# Fitting a minibinder to a Streptomyces HEAT repeat protein

The surface this binder covers is a mostly helical face of a HEAT repeat domain-containing protein from Streptomyces, rich in leucine, valine and alanine, with polar and charged side chains among them. The binder is a 78-residue minibinder that lays two helices across it.

Target sequence: MSRMPVSASLILEFVRNIAASDPRVRELAADQVTDLASSYSLTDGRVLTGVLATAALCEEDPAALEAQLNAIIQLGPLAEPDMVAILQALDVDELPGELGDYVRDILEG

Starting binder: SREYRRLARRYLERWGRIPIDAKEEVERARERARELGLTGEGEQAELRRIWAGIQSGAFQAIPRALAELIADLHELHQ

Modelled complex:
């Protein structure tokens, strides 16, 4: 398990794929962010948190949404309040399963 | 609501266009290397320099876009 900083190129690859047109690519990218959650700098973590939250705000695929919200949860202290605040715009009552609980956990922190 | 989703989608589309394939820039860098007579190590150094510049510019733009999105969302709430 690597303790080296994640490269800028890998961060950019994650960002691009979180924004991909294919929901399976967006889902995989969120899972990849999760896999490296202990490895990010504060700056990289804020970037990934903000991009994931933006994706979640407009995500229509439930599996991709779950992966994105889980990635924000796994980023933990890197998921700073100003970056996740946009999730307040989500209608938690319309989210499937336990995803509304994920959003509440993120916002209440 | 639909307004928030539309706004978020606009920003996400910007990030979906981040170049992670430097093919066009690599081709441009190879042309510059040929013009300068660079081969081998000299060409590779130029390719690395161009790619690093693309990555740095793309990465620096993301926090700015996030700040713009946050400001736009606050305006939408007003």

Every structure and every effect on binding described here comes from computation, not experiment. Mutations are always in the binder, and each variant is built on and compared with the current lead, initially the starting design.

## The hydrophobic faces of the two helices

The first variant combines Leu12Ser and Phe59Tyr. Binder Leu12, in helix 1, rests on target Ala19 and Ala55, while Phe59, in helix 2, covers target Ile11, Leu12, Thr43 and Val47. Predicted binding is far weaker, with no reliable placement of the binder. Serine may be too short to cover the two alanines, though this pair cannot separate the mutations.

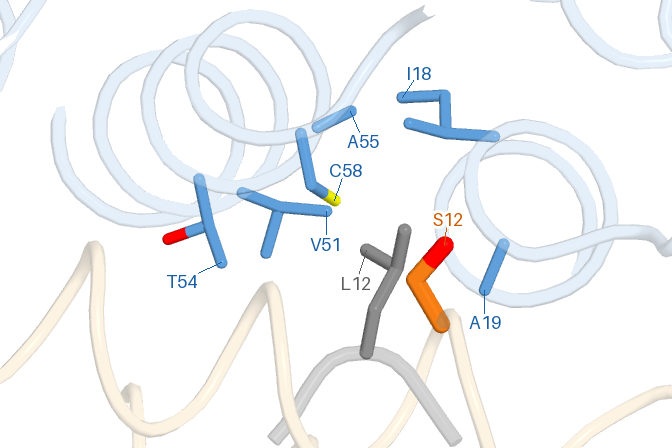
Leu12Ser, overlaid on the earlier pose near target Ala19 and Ala55, with the old side chain gray, the new one orange and target residues blue. Each close-up shows one of several predicted models, with close polar atoms joined by dashes; a bond that most other predictions lack is treated as absent in the text.

Next come Arg5Ile and Gln55Phe, replacing residues that touch target Cys58 and Leu12, respectively. The variant comes out far behind in the prediction. It has no dependable bound structure, so contacts cannot explain the loss.

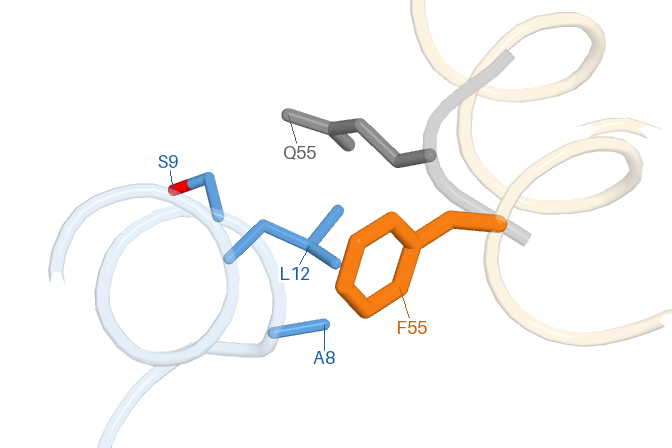
Gln55Phe, overlaid on the earlier pose beside target Ala8, Ser9 and Leu12.

Ile62Trp and Leu73Gly both alter helix 2, where the isoleucine meets target Val15 and Val47 and the leucine meets target Ile86. Computed binding goes down sharply, and the binder's position becomes uncertain. Tryptophan could crowd the valines, while glycine removes a side chain and may loosen the helix.

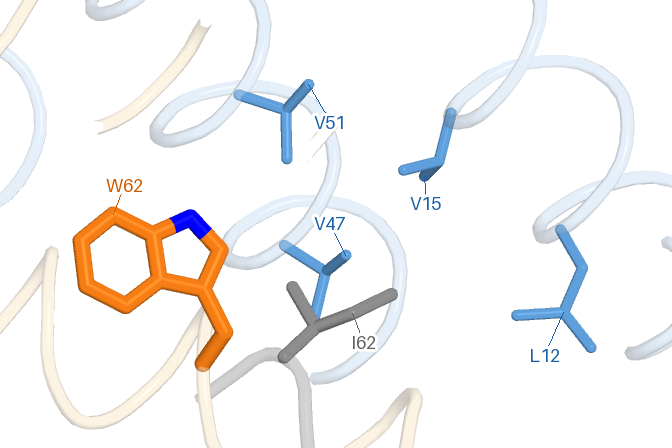
Ile62Trp, overlaid on the earlier pose near target Val15 and Val47.

Lys23Leu changes a helix 1 residue with no consistent target contact, and Pro63Leu changes one lying against target Val47. This is a far better predicted binder and becomes the current lead. Binder Leu23 reaches target Ser9, Leu12 and Glu13, while binder Leu63 keeps the valine contact. Added nonpolar coverage and a more regular helix without proline are both plausible contributors.

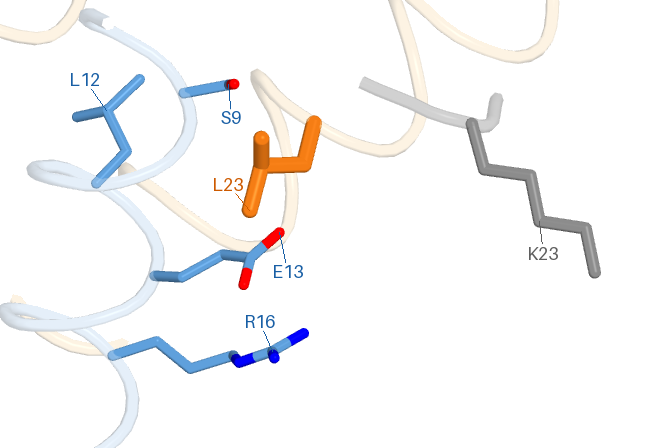
Lys23Leu beside target Ser9, Leu12, Glu13 and Arg16, with the old binder overlaid on the new pose.

Leu23Tyr revisits that leucine on target Ser9, Leu12 and Glu13, together with Ile62Leu over target Val15. Predicted binding is about the same, so the lead stays. The tyrosine leans on target Arg16 instead, and binder Leu62 touches target Val15 and Val47. Contacts elsewhere come and go, perhaps cancelling out.

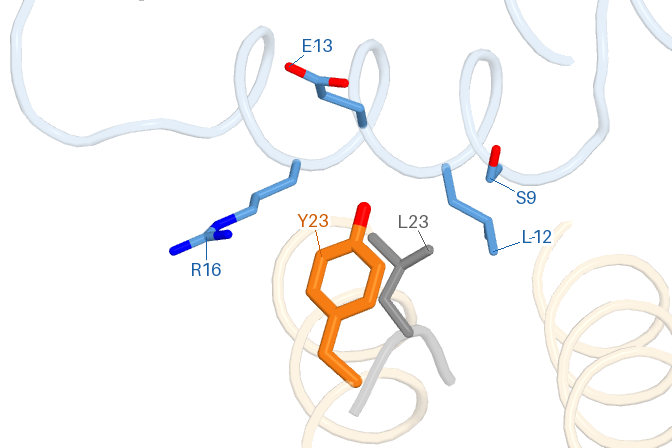
Leu23Tyr with target Ser9, Leu12, Glu13 and Arg16.

## Helix 1 along target Cys58 and Arg16

Ala8Met enlarges a residue tucked against target Leu57 and Cys58, while Ile70Val trims one touching target Ile86. The pair falls far behind in the prediction, without a convincing docked arrangement. My inference is that methionine needs more room than the alanine's site offers.

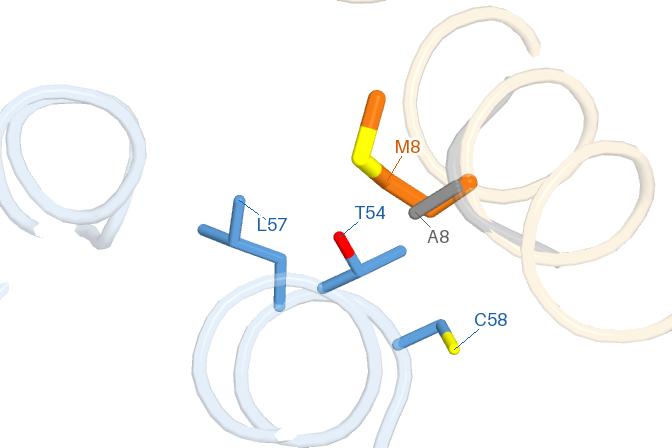
Ala8Met facing target Thr54, Leu57 and Cys58.

Another variant carries Arg9Met and Ile70Phe. In the lead, the arginine touches target Cys58 and forms a salt bridge with target Glu60, and the isoleucine sits on target Ile86. Predicted binding is much weaker. Methionine keeps the cysteine contact but loses the charge pair, phenylalanine spans target Met83 and Ile86, and binder Leu73 leaves target Leu57. Either the missing charge or the bulky ring could be responsible.

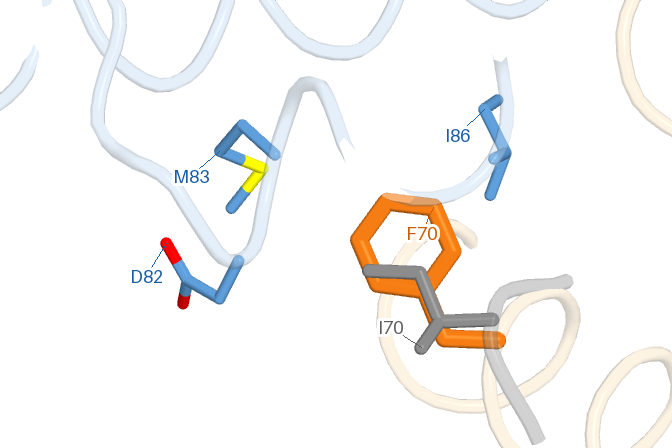
Ile70Phe near target Asp82, Met83 and Ile86.

Pro19Ala is a single mutation in helix 1, where the proline contacts target Leu12, Val15 and Arg16. Computed binding goes up, and the mutation is carried forward. Alanine keeps the same partners, while binder Leu23 gains target Arg16 and binder Gln55 hydrogen-bonds to target Ser9. Alanine suits a helix better than proline, which may let its neighbors settle against the target.

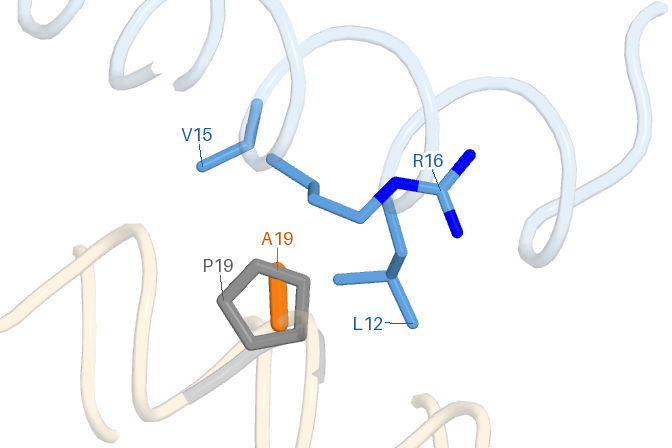
Pro19Ala against target Leu12, Val15 and Arg16.

Ala8Ile, facing target Leu57 and Cys58, is paired with Leu63Glu, facing target Val47. The result is a much poorer predicted binder. Both positions keep their partners and isoleucine adds target Thr54, but binder Tyr4 loses target Leu57 and Leu90, and binder Arg9 loses a hydrogen bond to the backbone of target Cys58. Isoleucine may wedge helix 1 away, and a charge against valine is probably unfavorable too.

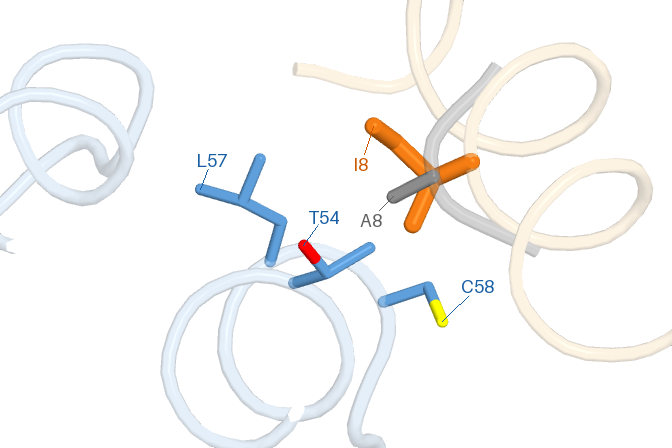
Ala8Ile beside target Thr54, Leu57 and Cys58.

Trp15Phe shrinks the ring lying on target Val51 and Thr54, and Trp51Ile replaces a helix 2 residue with no lasting target contact. This variant comes out ahead in the prediction and takes over as lead. Phenylalanine keeps both partners, and isoleucine stays off the interface. Binder Phe59 picks up target Thr43, and binder Leu63 picks up target Arg46. The smaller side chains may seat the helices better, but neither can be credited alone.

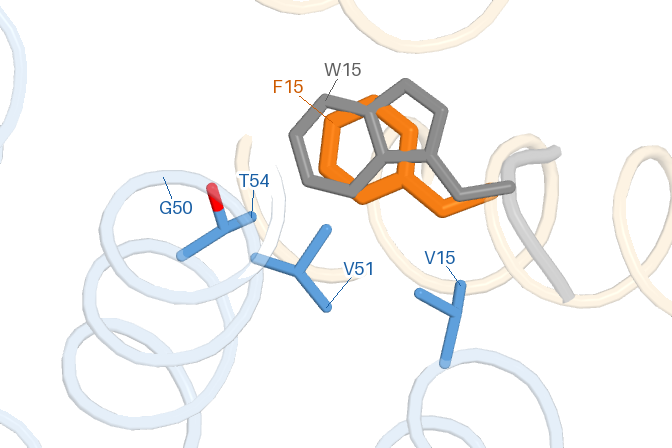
Trp15Phe over target Val15, Gly50, Val51 and Thr54.

## The patches at target Val47 and Ala55

Phe59Leu removes a ring that contacts target Ala8, Ile11, Leu12, Thr43 and Val47. Computed binding is essentially unchanged, and the lead keeps phenylalanine. Leucine reaches only target Leu12 and Val47, suggesting that the ring's wider coverage is dispensable here.

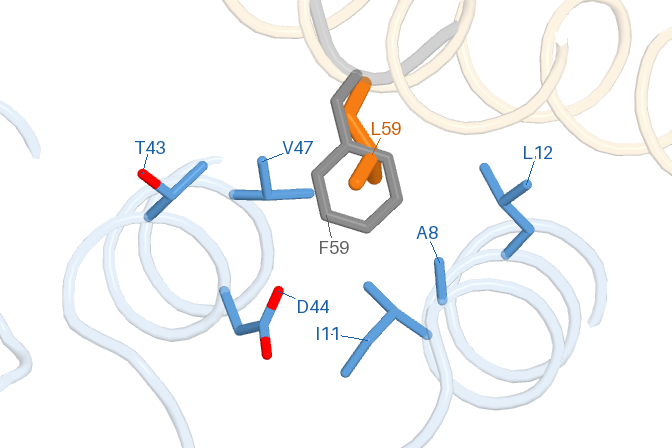
Phe59Leu among target Ile11, Leu12, Thr43 and Val47.

Phe59Val cuts further into the same contacts, alongside Leu12Arg over target Ala19 and Ala55. The variant draws level in the prediction and is not adopted. Valine only grazes target Thr43 and Val47. Arginine covers both alanines and target Cys58 and forms a salt bridge with target Glu59, though it also nears the positive target Arg26. Its long carbon stem probably stands in for leucine as serine could not.

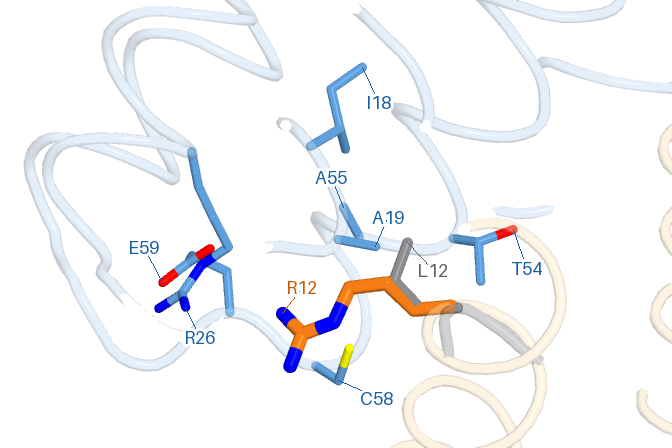
Leu12Arg with target Ala19, Arg26, Ala55, Cys58 and Glu59.

## Helix 2 and the edges of the interface

Leu73Ile reshapes a side chain resting on target Leu57 and Ile86. Predicted binding holds steady, leaving the lead in place. Isoleucine just brushes those residues, and binder Leu69 loses target Ile86, so close packing at this end appears to matter little.

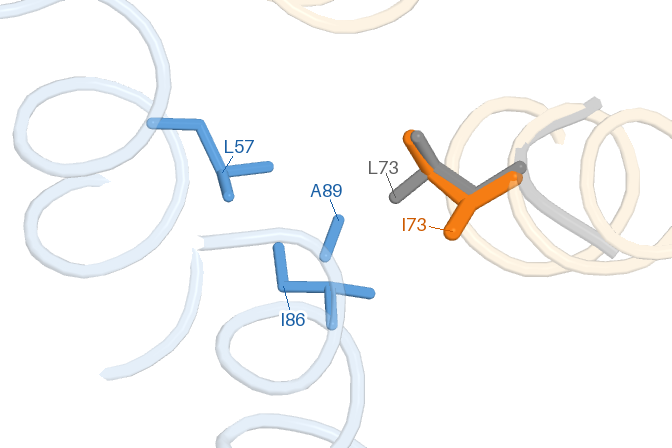
Leu73Ile near target Leu57, Ile86 and Ala89.

Ile62Met and Ile70Met replace the residues on target Val15 and Ile86, respectively. Computed binding hardly moves, and neither is kept. Both contacts persist and binder Met70 adds target Met83, while some other helix 2 contacts drop away. Flexible methionine may fit where a rigid ring would not.

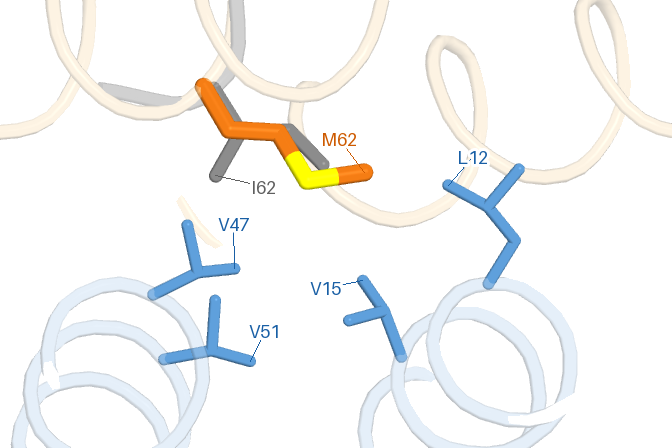
Ile62Met facing target Leu12, Val15, Val47 and Val51.

Ile70Ala, on its own, removes most of a side chain touching target Ile86. It is an equally good predicted binder, and the lead stands. Alanine makes only a glancing contact, so this position seems to contribute little. That points toward Ala8Met as the trouble in the earlier pairing with Ile70Val.

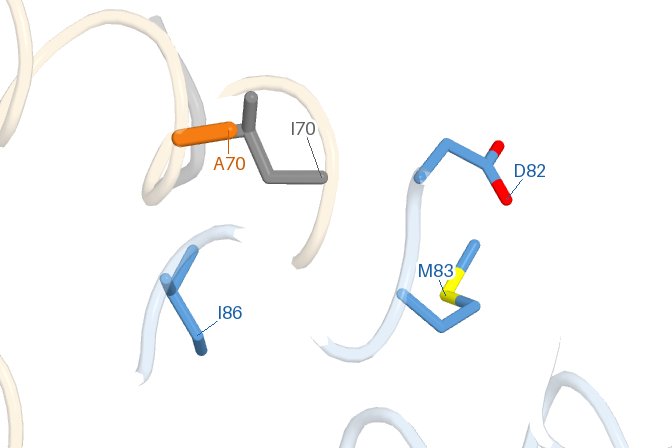
Ile70Ala beside target Asp82, Met83 and Ile86.

Phe59Tyr now appears alone, adding a hydroxyl to the ring on target Ala8, Ile11, Leu12, Thr43 and Val47. The prediction is a tie, so phenylalanine stays. Tyrosine retains those partners and hydrogen-bonds to target Asp44, perhaps only repaying the cost of displacing water. This makes Leu12Ser the likelier cause of the first variant's loss, although the background has since changed.

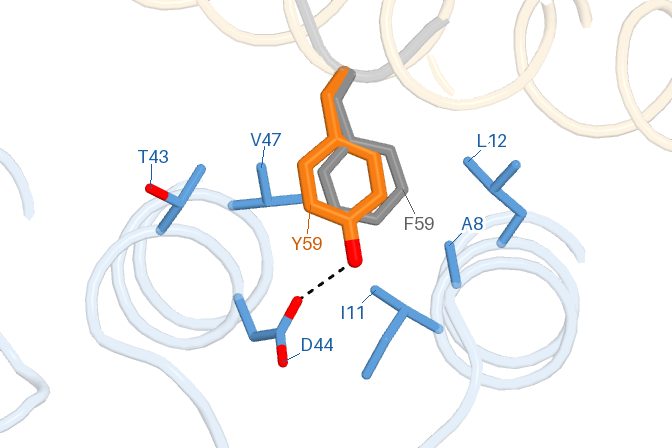
Phe59Tyr among target Ile11, Leu12, Thr43, Asp44 and Val47.

Tyr4Val and Phe15Ile remove two rings from helix 1, the first touching target Leu57, Ala89 and Leu90 and the second target Val51 and Thr54. Predicted binding is much the same, and the lead is retained. Valine keeps target Leu57 and Ala89, and isoleucine keeps target Val51, so smaller hydrophobic residues apparently suffice.

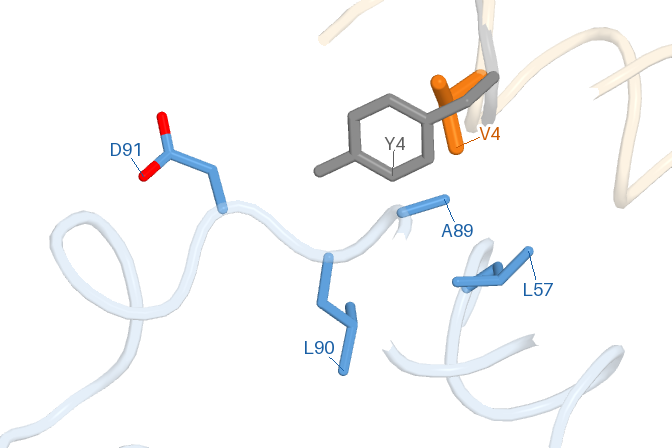
Tyr4Val near target Leu57, Ala89, Leu90 and Asp91.

## The interface as a whole

The best design overall carries Trp15Phe, Pro19Ala, Lys23Leu, Trp51Ile and Pro63Leu. Its predicted binding is far stronger than the starting design's, and its interface is modelled with confidence.

Final binder: SREYRRLARRYLERFGRIAIDALEEVERARERARELGLTGEGEQAELRRIIAGIQSGAFQAILRALAELIADLHELHQ

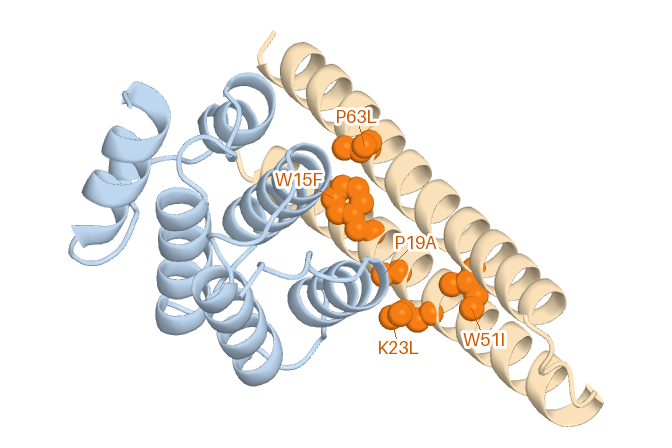
The final complex, with the target pale blue, the binder pale orange and side chains that differ from the start as orange spheres.

The predictions favor two helices presenting a continuous, moderately sized hydrophobic face. On binder helix 1, that means small alanine at 8, a long nonpolar stem at 12, phenylalanine or isoleucine at 15, alanine at 19 and a sizable residue such as leucine at 23. Binder Arg9 is worth keeping opposite target Glu60. On helix 2, they favor a medium hydrophobic residue at 62 and leucine at 63, covering target Val15 and Val47, with binder Gln55 beside target Ser9. Binder positions 4, 59 and 70 tolerate smaller side chains.

In the binder, the predictions argue against proline at 19 and, less directly, against bulk at 8, serine at 12, proline or glutamate at 63, large rings at 55, 62 or 70, and glycine at 73. All but the first of these warnings come from paired mutations, so treat them as likely risks.